User: What surface does this nanobody cover on its target, mitochondrial coenzyme Q-binding protein COQ10 from Dictyostelium?

Target: MIKYSNLVIPKTKSILKSGCNNNIGYGDRYFFNKLFGSNDASDTHNQPTTKIVTKEMTKELKYPVNQVYSVIIKVEDYKEFLPFCLNSTILKREKDKNHFEAELEVGQGTIKESYVSKVVYKENKFIESTATDTPLFHKLINTWSFKQGQTPNTTIAHCKLIYQFKSPFYATLMENFFASSLDVMINSFDKRCDELYGSSNSFKK

Starting nanobody: EVQLVESGGGLVQAGGSLRLSCVASGITIKDNETAWYRQPPGNERDWVATIHGGITSYADSVKGRFTVSRDNAKNTLYLQMNSLEPEDTATYYCWDHDAKIWGQGTLVTVSS

Predicted structure:
């Protein structure tokens, strides 16, 4: 059940293991195909379907890769500066693992949902967040990759968002939110970097 | 038995209006995501409108002309269709997303 003013969103009990690889920005194509193929909407011919949408954006940020990465990997801080993020909590983090689970509550106006993401990462290279079979989505995948920009003090950050709604109602209702979501997200992280690392900065990382 | 039964379809001239009804039995629809879909001849079933939790949403092709509503006391979903165009000709289906059921459909024919 989805919590939209009057709705409760149940927790996802299990998700498919997300791809893990050693390449910057390069996902495992086999693993991505397996994630999309695990969507059971294609097994019920009489149910409505929605399209899988991919959005991506690249921006050069005026901070070194380690600083940009540090802001984006700290998912527990998202509620402090991302305008659509209502809550963010680390659920499970294990020593010696390059992954963790986080619960995110996201919303626009009175519409909100909570979901669990499995985050897989490689330090200063990539971050991949995957949620499958949430109340609103068949798939929700966000990938960041990083490389040095024009100088060592700049970063080229590439953001990719892949999603498939379970219902056309929510796809249409959220269309404007998702149309600008990458711009909002990248600009919010850029502004957070200004707060933490900018020239008037008294805050340590 | 859980059923959705549509009614109100028929032949109408372009520019005219029709009101479709979808009566639910065996389930209560007031808290459910309930929707109208339509299937034009020889085409796939397209989403038209949804009501859920007091919020309505519409396909671009019908915005401003169609209104979805619900009467909870009658357990009935409605579609008010105004300014009908020949392209609105289709079989209209009621869908309950929570129960995963379709109605049997009601035919709307819009003549020019």

Model: It covers a helical patch around target P168, F169, Y170 and L173, the adjoining S167, and a loop at N46, Q47 and P48. Numbering runs sequentially along each chain, without an antibody scheme. All structures and outcomes here come from computation rather than measurement.

User: With H52R/K100V in the nanobody, is binding tightened or loosened?

Model: Loosened, by the look of the prediction. In the parent sequence, the best design so far, CDR2's H52 touches target L7 and F169 and hydrogen-bonds to Y170, while CDR3's K100 meets target Q47. The mutant cannot be placed reliably, so its contacts are unknown.

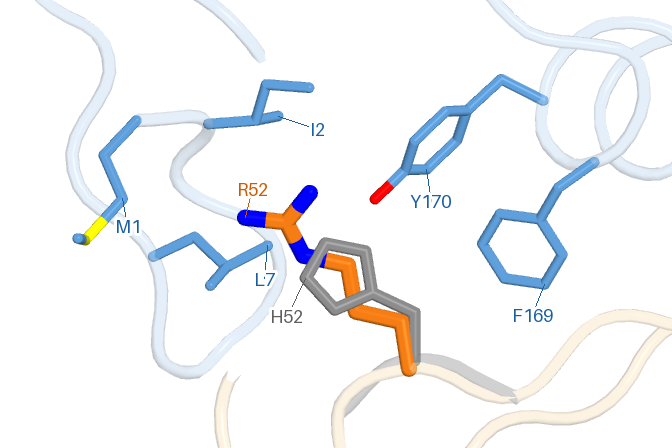
H52R near target L7, F169 and Y170, with the old side chain gray, the new one orange and target residues blue. Dashes in these pictures mark polar contacts in a single prediction; the text follows the consensus of the predictions, so the two can differ.

User: Say whether N32R/H97Q hurts or helps binding.

Model: It is predicted to help, and becomes the parent sequence. In CDR3, H97 only grazes target K166 and S167, whereas Q97 hydrogen-bonds to the K166 backbone in a shifted pose. CDR1 position 32 has no steady contact either way, so the new bond is the likelier cause, though neither mutation is tested alone.

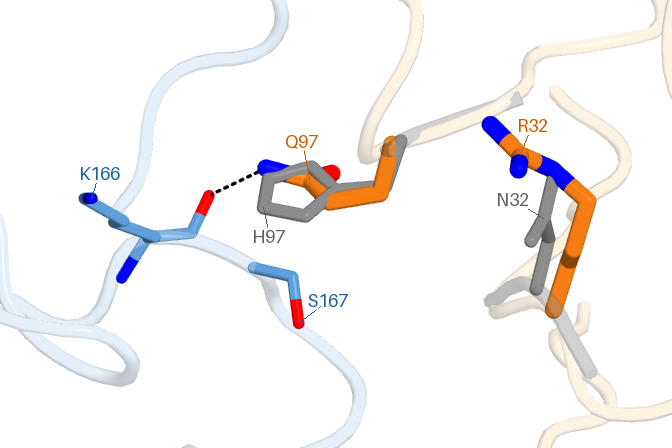
N32R/H97Q with target K166 and S167.

User: Is H52F/T56M enhancing, neutral or detrimental for affinity?

Model: Detrimental, as modelled. Phenylalanine cannot supply H52's hydrogen bond to target Y170, and T56, also in CDR2, only brushes target F169 to begin with. With no dependable pose for the mutant, blaming that bond remains a guess.

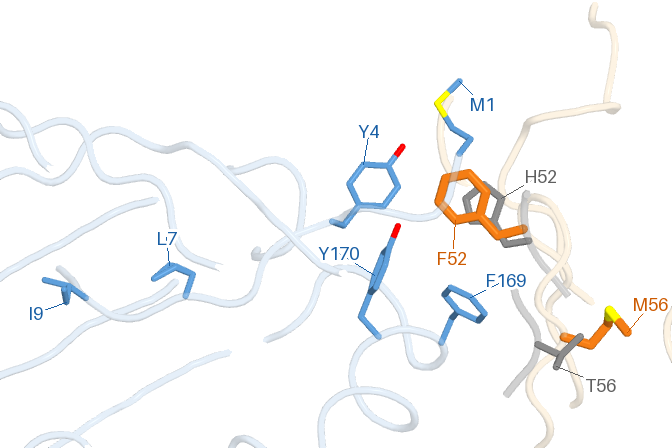
H52F/T56M with target residues including L7, F169 and Y170.

User: Does S57V reduce the binder's hold on the target?

Model: No, the predicted hold becomes far firmer, and the mutation is kept. In CDR2, S57 contacts only target F169; V57, in a different pose, also reaches T172 and L173. Replacing a small polar side chain with a branched nonpolar one probably suits this largely hydrophobic helix face.

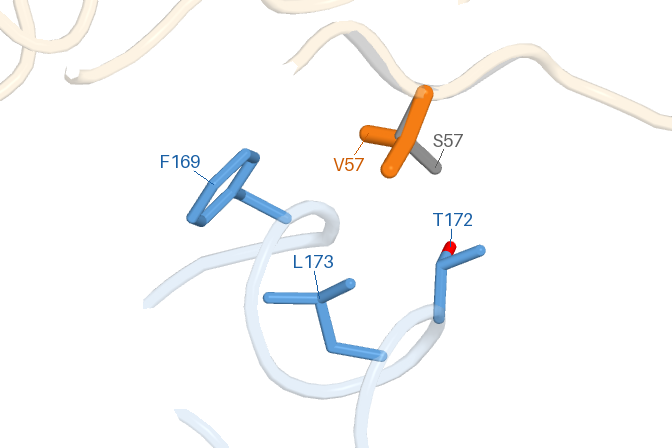
S57V with target F169, T172 and L173.

User: Does T50A/H52F tighten or loosen binding?

Model: It is predicted to loosen it. The pose changes, yet CDR2 position 50 still meets target F169, and position 52 still meets F169 and Y170. These contacts do not explain the loss.

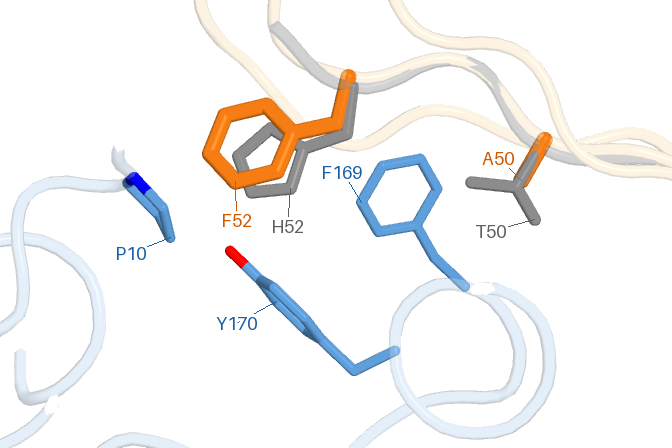
T50A/H52F with target P10, F169 and Y170.

User: Does I55L/Q97L hurt or help?

Model: It hurts predicted binding greatly. CDR2 position 55 stays against target F169 in a different pose, but L97 loses glutamine's bond to the target K166 backbone and scarcely reaches S167. Leucine's side chain cannot hydrogen-bond, which plausibly contributes.

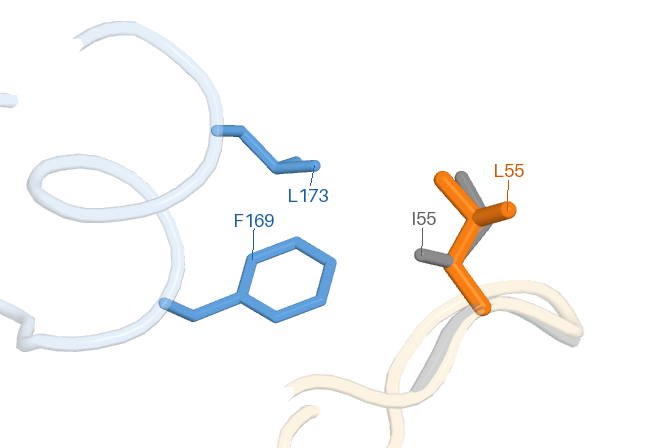
I55L with target F169 and L173.

User: How would you classify H52Y/W95V?

Model: Strongly detrimental to computed affinity. H52 lies against target F169 and Y170, and CDR3's W95 against target Q47 and P48. No trustworthy pose emerges for the mutant, but enlarging one side chain and shrinking the other may disturb both patches at once.

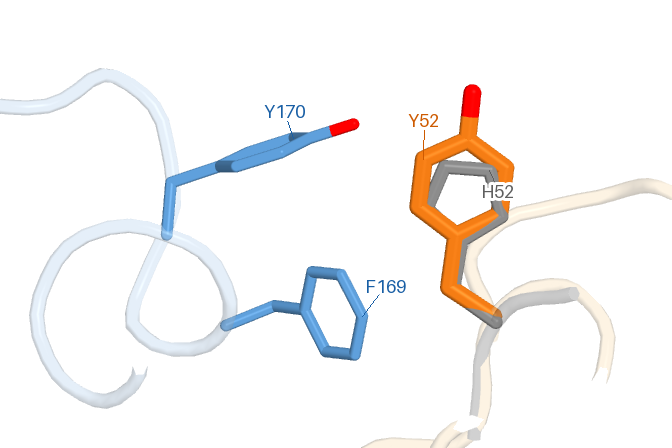
H52Y with target F169 and Y170.

User: Does V57N/Q97R weaken the hold?

Model: Yes, the expected hold is much reduced. The mutant's placement is uncertain. Asparagine puts a polar amide where V57 meets target F169, T172 and L173, and arginine brings positive charge to where Q97 bonds with target K166. Either could be unfavorable.

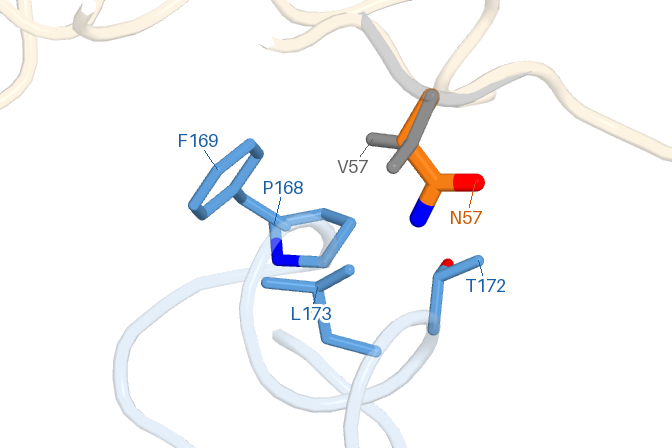
V57N with target P168, F169, T172 and L173.

User: With T50G/G53K, is binding tightened or loosened?

Model: Tightened, the prediction suggests, and both CDR2 mutations join the parent sequence. T50 rests against target F169, while G50 hardly touches it; position 53 has no steady contact before or after. Removing a side chain may make room for the different pose that results, but the contacts do not establish a cause.

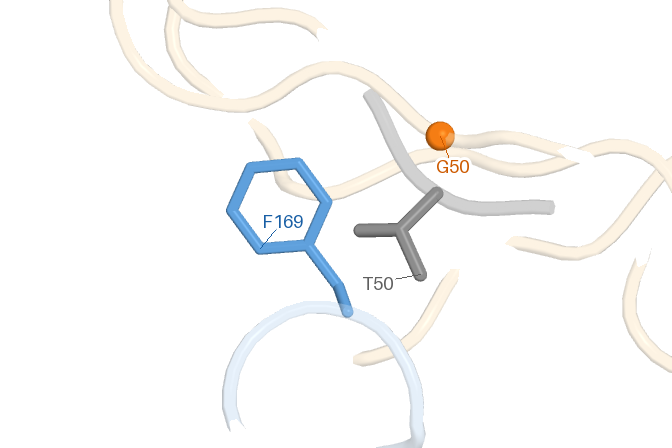
T50G with target F169.

User: Say whether Q97L/I101F hurts or helps.

Model: It hurts, as modelled. L97 still touches target S167 but gives up the bond to the K166 backbone, a likely cost. CDR3 position 101 makes no lasting contact with either side chain. The shifted pose brings binder K100 against target Q47, apparently without compensating.

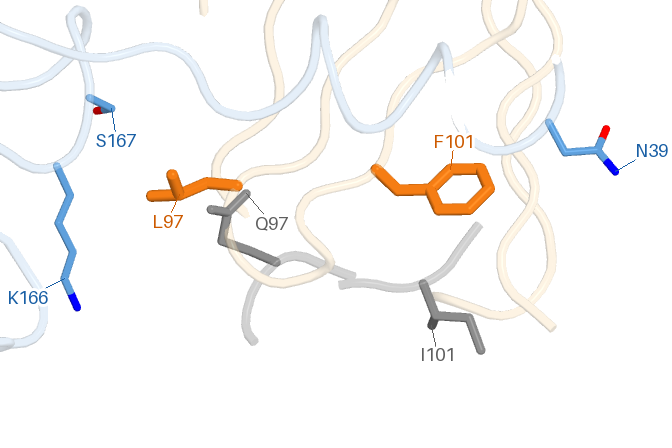
Q97L/I101F with target N39, K166 and S167.

User: Is I51K/Q97L enhancing, neutral or detrimental?

Model: Detrimental to predicted affinity. CDR2 position 51 only skims target F169 in both designs. The pose shifts, and L97 again keeps target S167 while losing the K166 bond. A decline with each different partner mutation points toward Q97L.

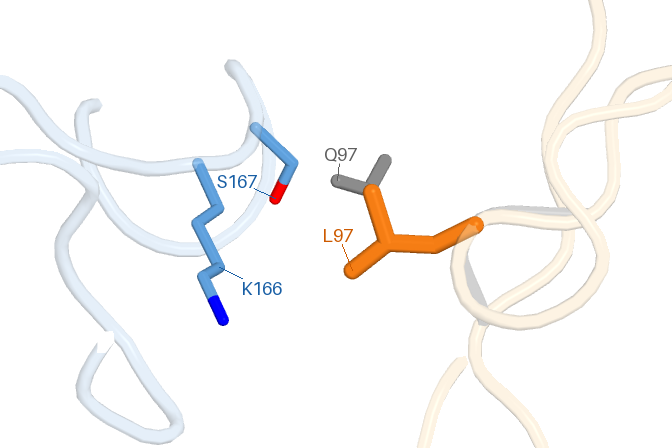
Q97L with target K166 and S167.

User: Does G50W/I55L reduce the hold?

Model: Yes, the modelled hold drops sharply. W50 presses on target P168 and F169, but framework W47 loses both, and L55 keeps target F169 while losing L173. Binder E33 gains a bond to the target F169 backbone, and Q97 a contact with target P168. Despite those gains, the bulky new ring may crowd W47 off the helix.

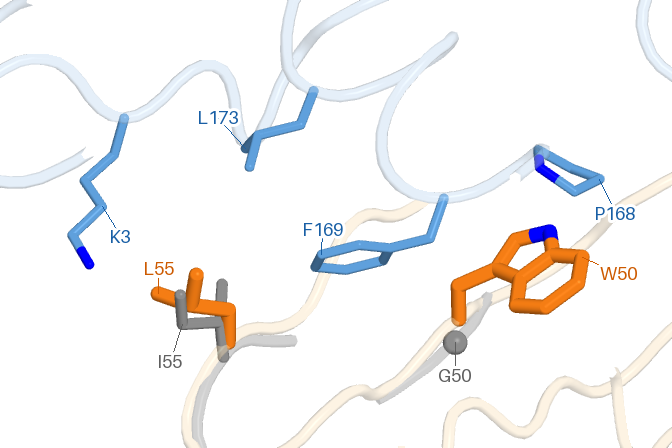
G50W/I55L with target K3, P168, F169 and L173.

User: Is binding tighter or looser with G50Y/I51V?

Model: Looser, going by the prediction. Unlike glycine, Y50 sits against target P168 and F169, while position 51 remains marginal. The pose changes, suggesting that a large ring here reseats the binder less favorably, even as it adds contacts.

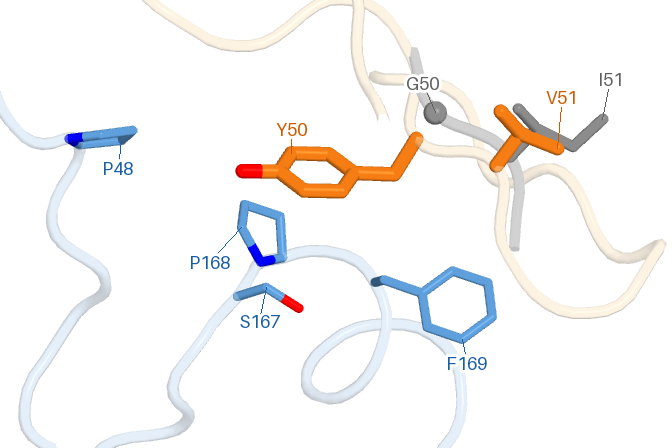
G50Y/I51V with target P48, S167, P168 and F169.

User: Does E33D/V57I help or hurt?

Model: It is predicted to hurt badly. In CDR1, the shorter D33 trades E33's hydrogen bond with target S167 for one with Y170. I57 keeps target T172 and L173 but loses F169. As the pose shifts, binder H52 and I55 also lose F169, though binder A35 gains it, and H52 bonds to target E113 instead of Y170. Even conservative mutations can apparently rearrange this patch.

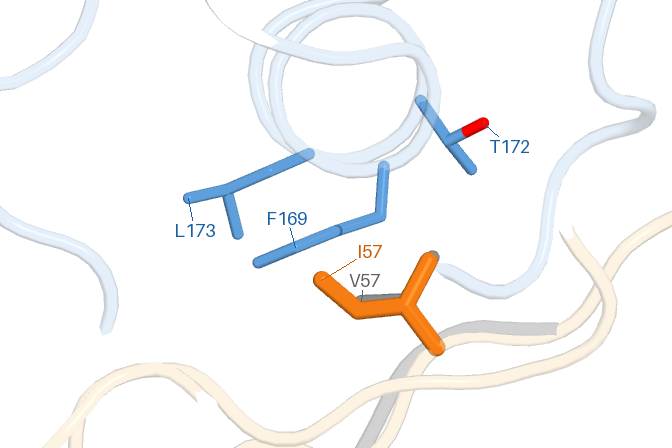
V57I with target F169, T172 and L173.

User: Classify the effect of I51F/W95D.

Model: Detrimental, as computed. F51, like isoleucine, hardly meets target F169. D95 loses tryptophan's contacts with target Q47 and P48, and framework W102 also leaves P48. A small charged side chain probably cannot replace a broad ring against this loop.

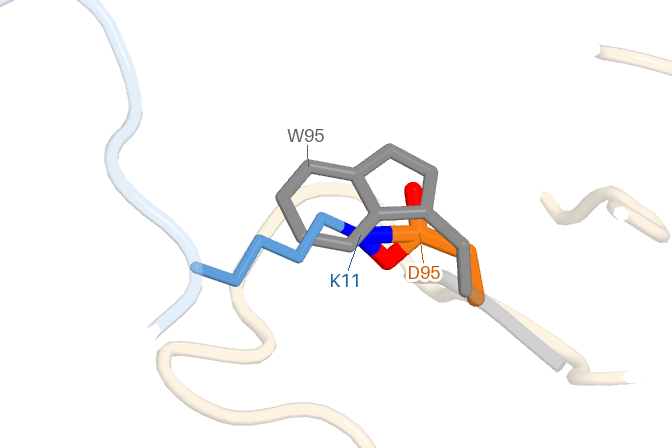
W95D with target K11.

User: Does H52M lessen the hold?

Model: Yes, the predicted hold is reduced. Methionine retains contact with target F169 and Y170 but loses histidine's hydrogen bond to Y170, and binder E33 slips off that tyrosine too. This lone mutation suggests that the compact polar ring offers more than packing alone.

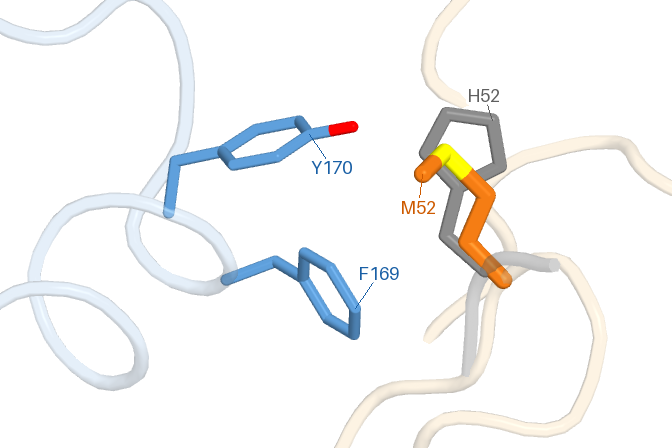
H52M with target F169 and Y170.

User: With E33V/Q97D, is binding tightened or loosened?

Model: Loosened, according to the model. V33 keeps target F169 and Y170 but loses the bond to S167. D97 bonds to target S167 instead of the K166 backbone. Binder Y37 gains target P168, while W47 loses target T172 and H52 no longer packs against target Y170. The rearranged bonds seem a poor substitute.

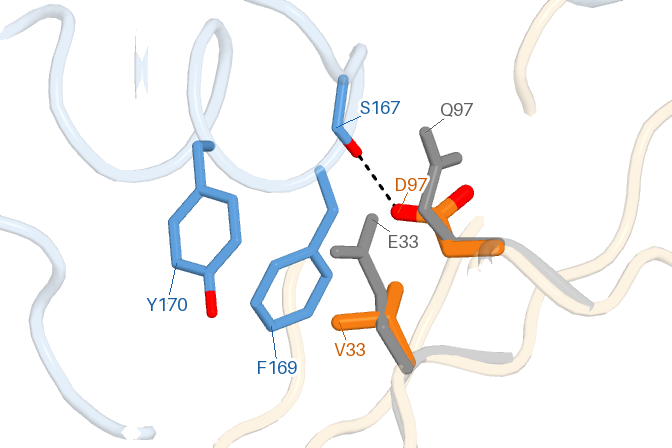
E33V/Q97D with target S167, F169 and Y170.

User: Which design comes out best overall?

Model: The one carrying N32R/T50G/G53K/S57V/H97Q. It is predicted to bind far better than the start, with moderate confidence in its interface.

Final nanobody: EVQLVESGGGLVQAGGSLRLSCVASGITIKDRETAWYRQPPGNERDWVAGIHKGITVYADSVKGRFTVSRDNAKNTLYLQMNSLEPEDTATYYCWDQDAKIWGQGTLVTVSS

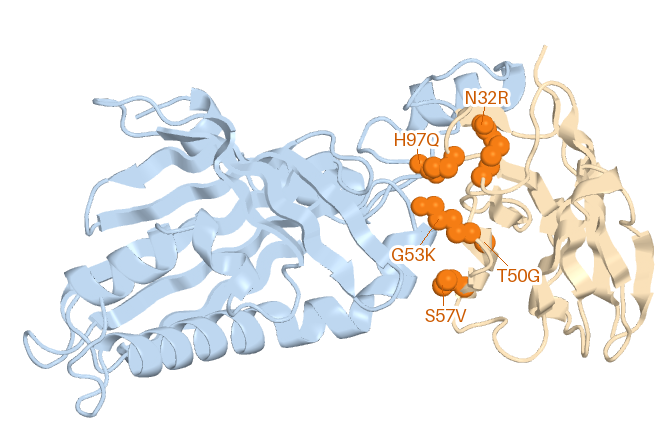
The final complex, with the target pale blue, the binder pale orange and side chains that differ from the start as orange spheres.

User: What does this target want from a binder?

Model: The predictions favor hydrophobic cover around target F169 from binder W47, I55 and V57, with valine at 57 the only gain traced to a single mutation. They also favor hydrogen bonds around that patch: binder E33 to target S167, H52 to target Y170, and Q97 to the target K166 backbone. On the target loop around P48, the aromatic binder residues Y37, W95 and W102 carry the contact.

They disfavor large rings at binder position 50, leucine or charged residues at 97, small replacements for W95, and every tested substitute for H52. Most of that evidence comes from paired mutations, so the blame on any one position is tentative.